Designing a minibinder against a flavin reductase like domain-containing protein

The target is a flavin reductase like domain-containing protein from Pseudomonadota.

Target sequence: MSRELRNALSCFATGVTVITARHDDQDFGLTCSSFNSVSLDPAIVLWSINRTSTSKSPILESGGYTVSVLAVEHSELAMKFCRDSHDERFNGVAIERAPSGRAIIEGAVAWFDCDLNGVIAAGDHDILLGKVTEFSSQQDSAGLVFERSRFGRVGEVA

Starting binder: GKEKLTAEELKKILEETRGYEYEPSDEEIEEIVEDFLERTKNEDMTEEEQKDRLLIMKYLEWYN

Predicted complex (target, then binder):
């Protein structure tokens, strides 16, 4: 059951993001493929975090997060933010700072600075609603795609 | 050169990353390896590509 469900879910192509937080003067970051929009007025986004994630507590305790939408050239960086130990994730990574002080991945195709706006328990994950306080996007950048356990890019349909 | 990692080599890779973001059980590690081998059985990958694909599947599909 679980394997078949995961396989079916993987058919749904998503963008790829790095979620960042800042807690006790330390940066945290985690790669996420569950980011989505919720509302334009007020501006609300969401993503979900596994209840067992070691990033969960610092994100919740800090009261907010920043979303960096990754570009196609960021595939290795996407791996870094899920593979590396927490204290090594930002080593060698070019970042900018959002108004909140949280890290933004340099070259992100878009970013969203968010206040935590709700936590909803949903099985083995918590949904983290974020109220967007600041954002930006790049017109000429191509986003990184995740589908069927592979990174890719958008192609035009002929 | 070695083109396919064995089940034992894949398990070791997962064990070496245990506890960074997610702490899989020994049973979950066995199931991830089985899933990876089945899903990639007809793919021709270098050792490094297999390691990357395994960790992508673990972090972005199994637990994310």
């Amino acid at each position: 059951m679980s394997r078949e469900l995961r396989n079916a879910l993987s058919c749904f192509a998503t963008g790829v993001t790095v979620i960042t937080a800042r807690h006790d003067d330390q940066d945290f970051g985690l790669t996420c493929s569950s980011f989505n929009s919720v509302s334009l007025d007020p501006a609300i986004v969401l993503w979900s975090i596994n209840r067992t994630s070691t990033s969960k507590s610092p994100i919740l305790e800090s009261g907010g997060y920043t979303v960096s939408v990754l570009a196609v050239e960021h595939s290795e960086l996407a791996m870094k933010f899920c593979r590396d130990s927490h204290d090594e994730r930002f080593n060698g990574v070019a970042i900018e700072r959002a108004p909140s002080g949280r890290a933004i991945i340099e070259g992100a195709v878009a970013w969203f600075d968010c206040d935590l706006n709700g936590v909803i328990a949903a099985g083995d994950h918590d949904i983290l609603l974020g109220k967007v306080t600041e954002f930006s996007s790049q017109q000429d950048s191509a986003g990184l795609v995740f589908e069927r356990s592979r990174f890719g890019r958008v192609g035009e349909v002929a | 050169g070695k083109e396919k990692l064995t089940a034992e080599e894949l398990k070791k890779i997962l064990e070496e990353t245990r506890g960074y973001e997610y702490e899989p059980s020994d049973e979950e590690i066995e199931e991830i390896v089985e899933d990876f081998l089945e899903r990639t059985k007809n793919e021709d990958m270098t050792e490094e590509e297999q390691k990357d694909r395994l960790l992508i599947m673990k972090y972005l599909e199994w637990y994310n």

Every structure and every effect on binding described here comes from computation, with nothing measured in the lab.

The first variant is Ile56Leu, in the binder's third helix, where Ile56 rests against target Met79, Phe146, Ser149 and Phe151. Predicted affinity increases, and this becomes the parent sequence. Leu56 keeps the hydrophobic partners and leaves the serine, so its shape may suit this greasy patch better.

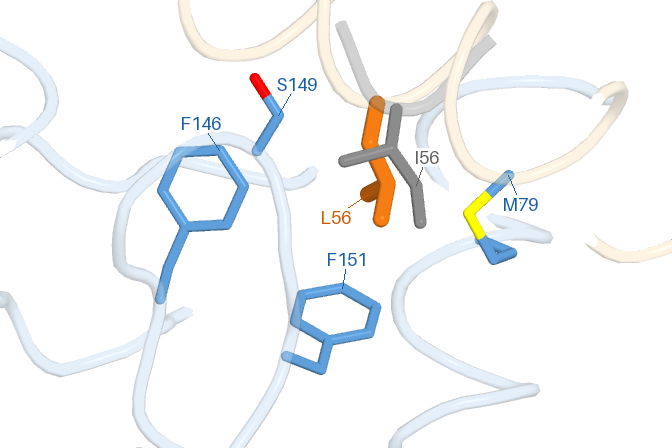
Ile56Leu beside target Met79, Phe146 and Phe151, with the old side chain gray, the new one orange and target residues blue. The close-ups each come from a single predicted structure, whose polar contacts are dashed; the text counts only contacts that most of the models share.

Next is Glu34Arg/Arg53Trp/Leu60Tyr/Tyr63Glu. Glu34 pairs with target Arg3, Arg53 lies along target Ser149 and Arg150, Leu60 meets target Thr31, Cys82, Phe146 and Phe151, and Tyr63's backbone hydrogen-bonds to target Asn50 and His125. Predicted affinity falls sharply, so the parent sequence stays. Arg34 faces a like charge, Tyr60 loses target Cys82 and Phe151, and the bond to target His125 disappears. Repulsion and disturbed packing may both contribute.

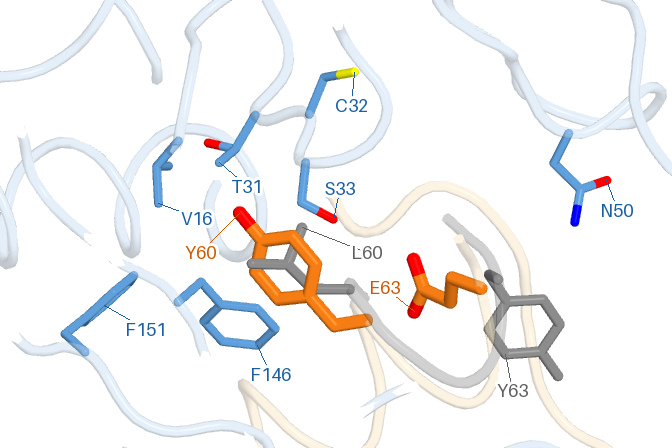
Leu60Tyr and Tyr63Glu with target Thr31, Ser33, Asn50 and Phe146.

Tyr59His/Trp62Tyr changes two third-helix aromatics that touch target Cys82 and Arg6, respectively. The pair is predicted to improve binding and is carried forward. Both contacts survive, while His59 adds a hydrogen bond to the backbone of target Thr31 and Tyr62 adds one to target Arg6. Binder Glu31 and Asp52 also gain salt bridges to target Arg6 and Arg83. The smaller rings may place their polar groups better, though neither can be credited alone.

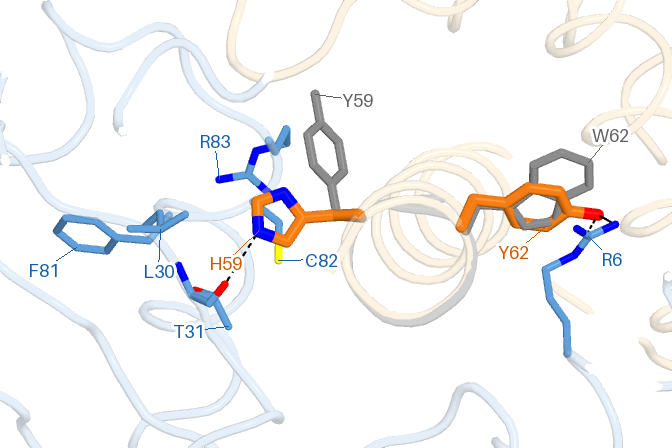
Tyr59His/Trp62Tyr with target Arg6, Thr31 and Cys82.

Glu21Gln/Glu61Leu removes two acids. Glu21, in a loop, hydrogen-bonds along target Ser53 to Ser55 and pairs with target Arg89, while Glu61 contacts target Phe146 and Ser149. The mutations are predicted to be tolerated, without gain, and are not kept. Gln21 preserves most of the network and hydrogen-bonds to target Arg89, suggesting that polarity matters more than charge here. Leu61 shifts to target Arg6.

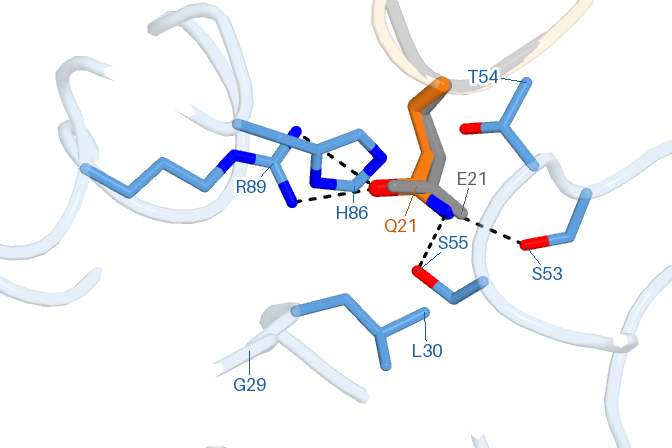
Glu21Gln with target Ser53, Thr54, Ser55 and Arg89.

Arg53Val replaces a third-helix arginine lying against the target's similarly charged Arg150. Predicted affinity is essentially unchanged, and the parent sequence stands. Valine keeps that contact without the repulsion, but the loss of binder Asp52's salt bridge and a hydrogen bond from binder Asn64 may offset any benefit.

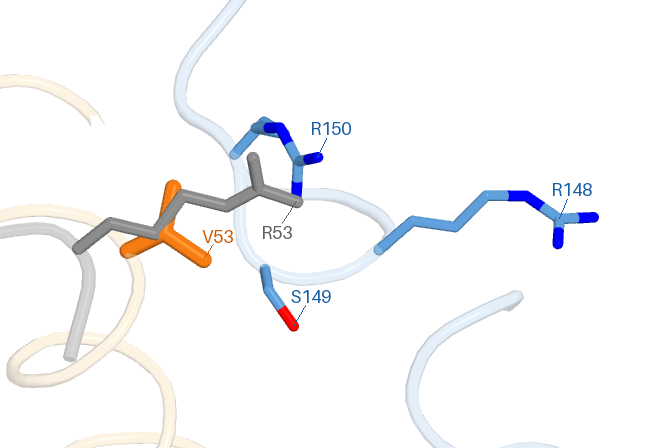
Arg53Val with target Arg148, Ser149 and Arg150.

Arg53Tyr/His59Val alters the same arginine along with the histidine bonded to target Thr31. This variant is expected to be a weaker binder and is dropped. Tyr53 lies against target Ser149 and Arg150. Val59 still touches target Cys82, but its side chain cannot hydrogen-bond, a plausible cost, although the tyrosine may share the blame.

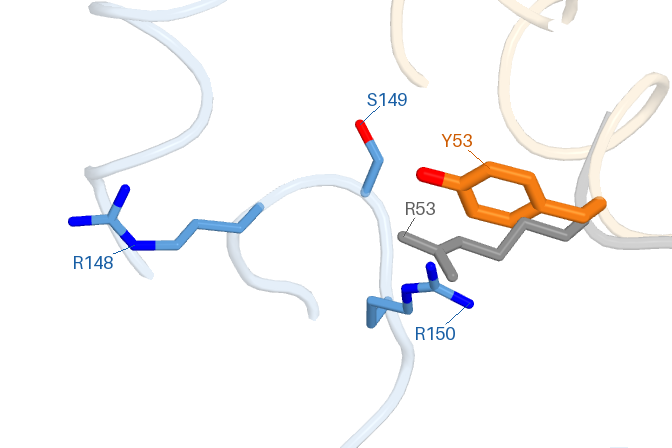
Arg53Tyr with target Arg148, Ser149 and Arg150.

In Arg39Leu/Met57Glu, the second-helix arginine starts out hydrogen-bonded to target Asn7 and Ser149, while the methionine only grazes that serine. The combination is predicted to be very damaging and is discarded. Leu39 has no lasting target contact, Glu57 remains peripheral, and binder Glu21 and Tyr22 lose some contacts. Losing the arginine's long polar reach may be part of the cause.

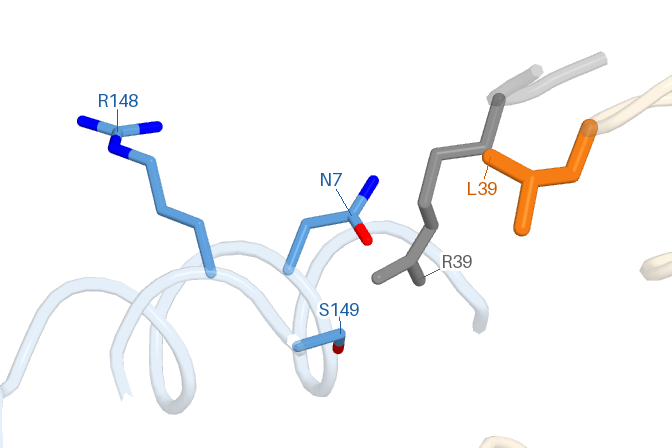
Arg39Leu with target Asn7, Arg148 and Ser149.

Arg53Asp/Leu60Gly changes the neighbor of target Arg150 and the leucine now seated on target Thr31, Cys32 and Phe146. Predicted affinity decreases steeply, and neither mutation is retained. Asp53 hardly reaches target Arg150 despite its opposite charge, and Gly60 only skims target Phe146. Glycine probably leaves a gap and may also destabilize the helix.

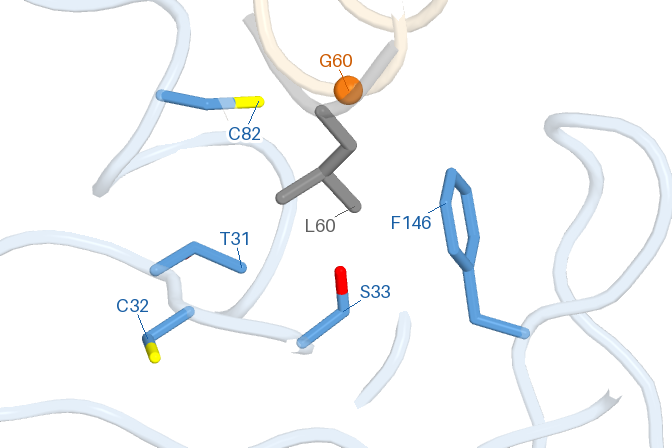
Leu60Gly with target Thr31, Cys32 and Phe146.

Tyr22Leu/Asp52Leu replaces a loop tyrosine resting on target Asn50 and Ser53, and an aspartate that touches target Met79 and pairs with target Arg83. It is predicted to impair binding severely and is set aside. The binder cannot be placed reliably on the target, so there are no new contacts to explain the result.

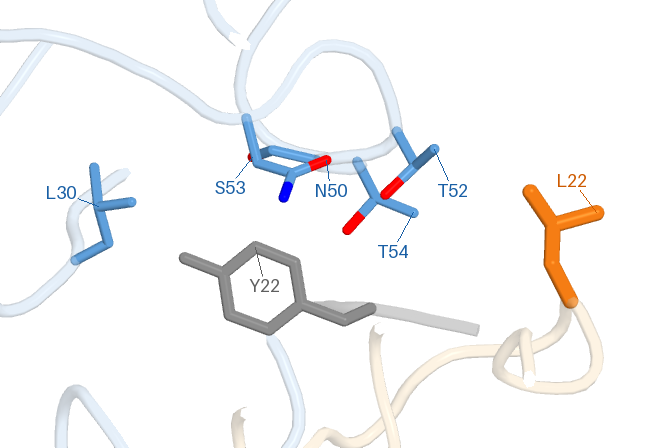
Tyr22Leu, laid onto the parent sequence's pose, with target Asn50, Thr52 and Ser53.

Tyr22Lys/Glu31Arg/Glu61Ile/Asn64Asp changes that tyrosine again. Glu31 pairs with target Arg6, Glu61 bonds to target Ser149, and the terminal Asn64 bonds to target Ser33. A much weaker binder is expected, so the parent sequence holds. Lys22 makes only glancing contact, Arg31 forfeits the salt bridge and Ile61 loses the serine bonds, while Asp64 retains its own. Added positive charge near target Arg3 and Arg6 is one likely problem, and lost aromatic packing another.

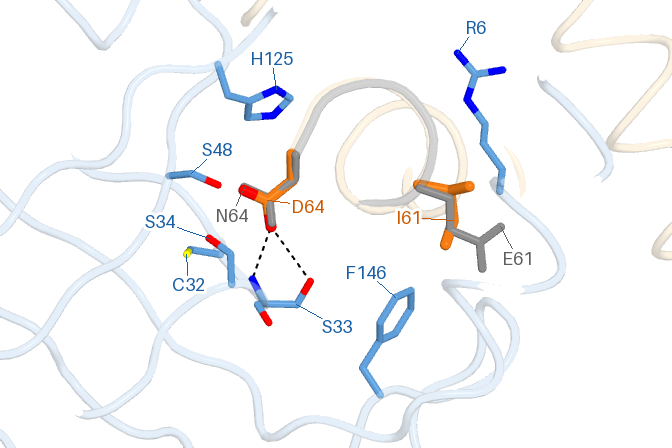
Asn64Asp and Glu61Ile with target Arg6, Ser33, His125 and Phe146.

Tyr22Arg/Arg39Lys/Met57Val/Glu61Leu combines a change to the tyrosine on target Asn50 and Ser53 with three around target Ser149. Predicted affinity falls, and the variant is dropped. Arg22 keeps only target Asn50, Lys39 reaches only target Asn7, Val57 stays marginal, and Leu61 touches target Phe146 without bonding to the serine. Since Leu61 was tolerated alongside Gln21, the other mutations seem likelier causes.

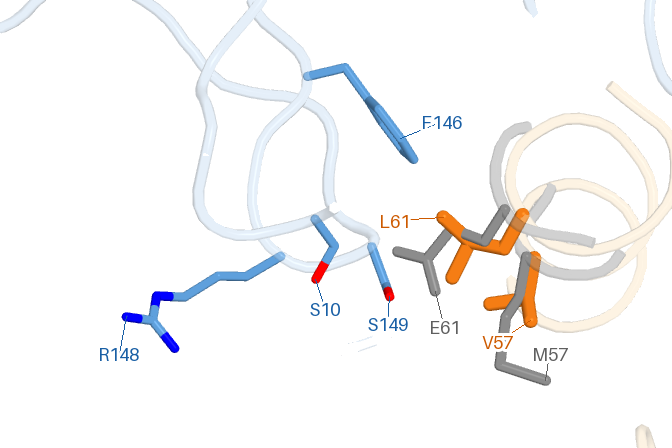
Glu61Leu and Met57Val with target Ser10, Phe146 and Ser149.

Glu21Lys/Glu31Val/Arg53Tyr/Leu56Ala replaces the partners of target Arg89, Arg6, Arg150 and the Met79 patch, respectively. It is predicted to be highly damaging and is not adopted. No dependable bound structure emerges, so the reason is conjecture: Lys21 could repel target Arg89, and Ala56 could underfill the patch.

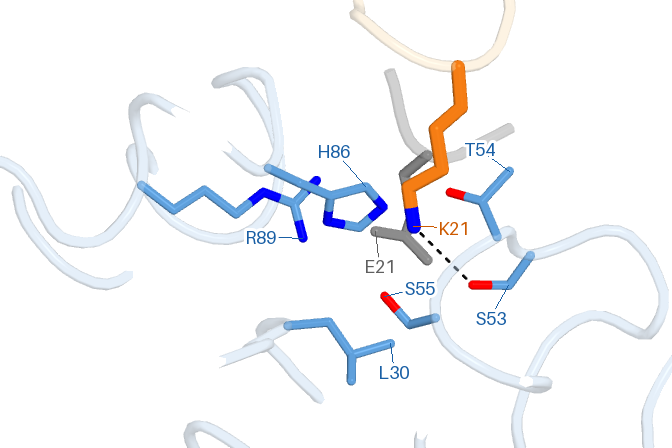
Glu21Lys with target Ser53, Ser55 and Arg89.

Leu55Ile reshapes a third-helix residue that leans on target Arg83. Predicted affinity holds about level, and leucine stays in the parent sequence. Ile55 additionally reaches target Met79 and Cys82, but the broader contact brings no clear benefit by itself.

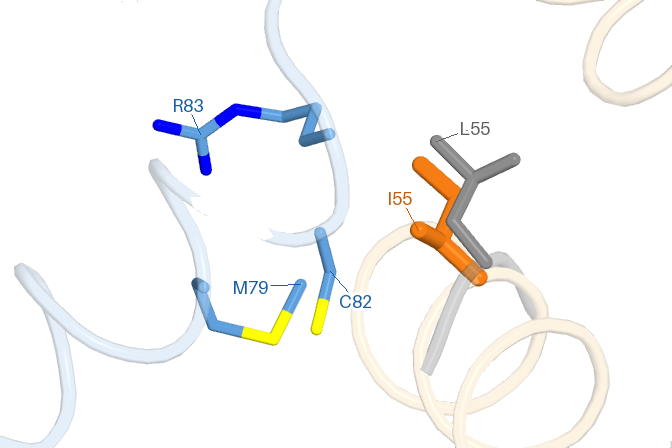
Leu55Ile with target Met79, Cys82 and Arg83.

Thr17Ile sits in the first helix, where the threonine has no persistent target contact. It is predicted to be neutral and is left out. Ile17 merely brushes target Arg83, probably too lightly to matter alone.

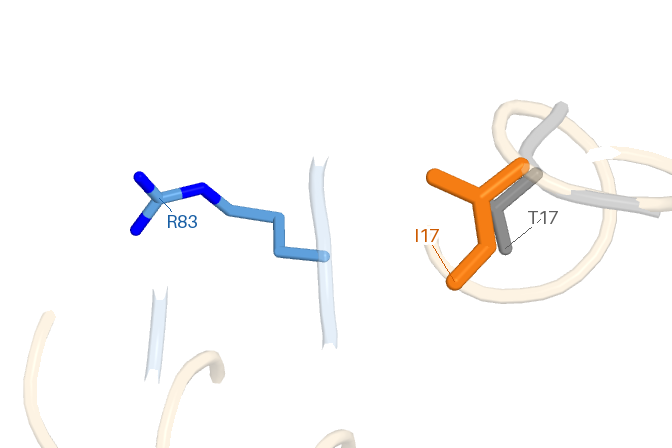
Thr17Ile with target Arg83.

Glu15Tyr/Thr17Ile/Arg53Val/Leu55Ile joins two first-helix positions lacking stable target contacts with the neighbors of target Arg150 and Arg83. Predicted affinity rises, and all four mutations enter the parent sequence. Tyr15 stays off the target, Ile17 grazes target Arg83, Val53 rests on target Arg150, and Ile55 spans target Met79, Cys82 and Arg83. The last three were each neutral alone, so small benefits may add up, or Tyr15 may act indirectly. The contacts do not settle which.

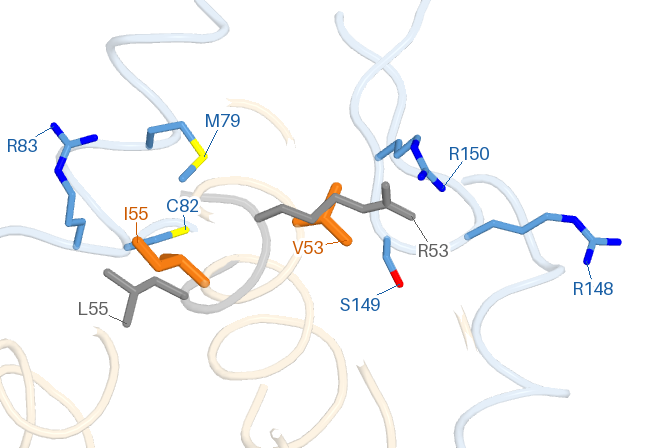
Arg53Val and Leu55Ile with target Met79, Cys82, Arg83 and Arg150.

Tyr22Trp/Glu31Ile/Arg39Ile/Leu56Ile affects the tyrosine on target Asn50 and Ser53, the acid now bridging target Arg3 and Arg6, the arginine bonded to target Ser149, and the leucine in the hydrophobic patch. It is predicted to impair binding and is not kept. Trp22 and Ile39 scarcely meet the target, Ile31 trades salt bridges for packing against target Met1 and Arg3, and Ile56 resumes its original contacts. Reversing the favorable Ile56Leu mutation probably compounds these losses.

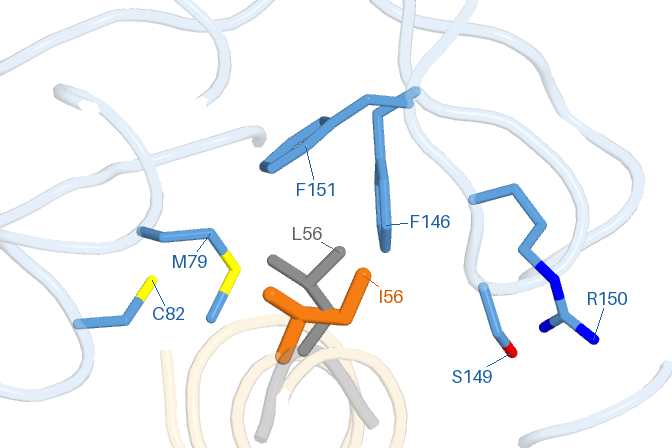
Leu56Ile with target Met79, Phe146, Ser149 and Phe151.

Lys2Tyr/Glu21Ala/His59Val/Asn64Gln changes a lysine away from the interface and the residues bonded to target Ser53 to Ser55, Thr31 and Ser33. Predicted affinity decreases greatly, leaving the parent sequence in place. Ala21 only touches target Thr54, Val59 retains just target Cys82, and Gln64 trades target Ser33 for a backbone bond to target His125. Binder Tyr20 also loses its backbone bonds, so widespread loss of hydrogen bonding is the likely reason.

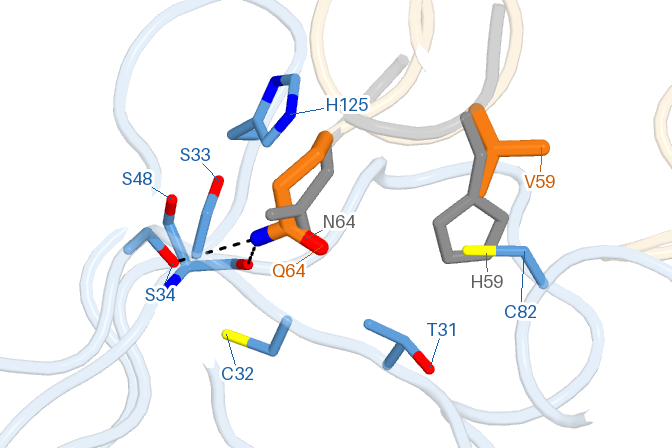
Asn64Gln and His59Val with target Thr31, Ser33, Cys82 and His125.

The best design overall carries Glu15Tyr/Thr17Ile/Arg53Val/Leu55Ile/Ile56Leu/Tyr59His/Trp62Tyr and is expected to be a much stronger binder than the starting design.

Final sequence: GKEKLTAEELKKILYEIRGYEYEPSDEEIEEIVEDFLERTKNEDMTEEEQKDVLILMKHLEYYN

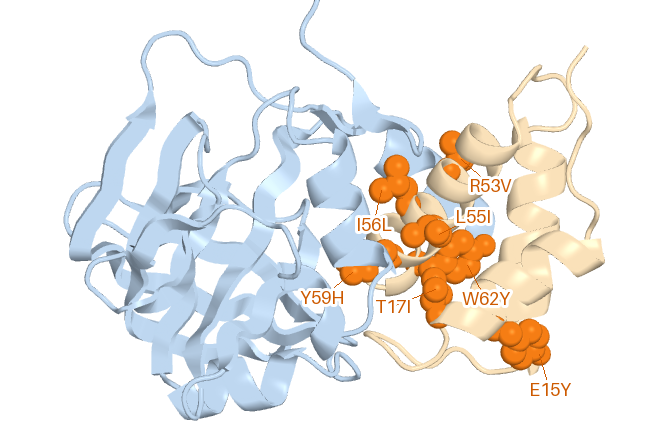
The final complex, with the target pale blue, the binder pale orange and side chains that differ from the start as orange spheres.

For this target, the predictions favor a third helix with leucine at 56 against target Met79, Phe146 and Phe151, and leucine at 60 against target Thr31 and Phe146. Beside them, they favor the hydrogen-bonding rings of His59 and Tyr62 as a pair, while Val53 and Ile55 appear useful only within a larger combination. The binder's loop does best with a polar residue at 21, glutamate or apparently glutamine, facing target Ser53, Ser55 and Arg89, and with tyrosine at 22. In the second helix, acids at 31 and 34 complement target Arg3 and Arg6, and Arg39 reaches target Ser149.

The predictions disfavor positive charge at binder positions 21, 31 and 34, tiny residues at 56 and 60, replacing Tyr22, and removing hydrogen-bonding groups at 21, 39 and 59. These warnings all come from variants with several mutations, so each is tentative for any single position.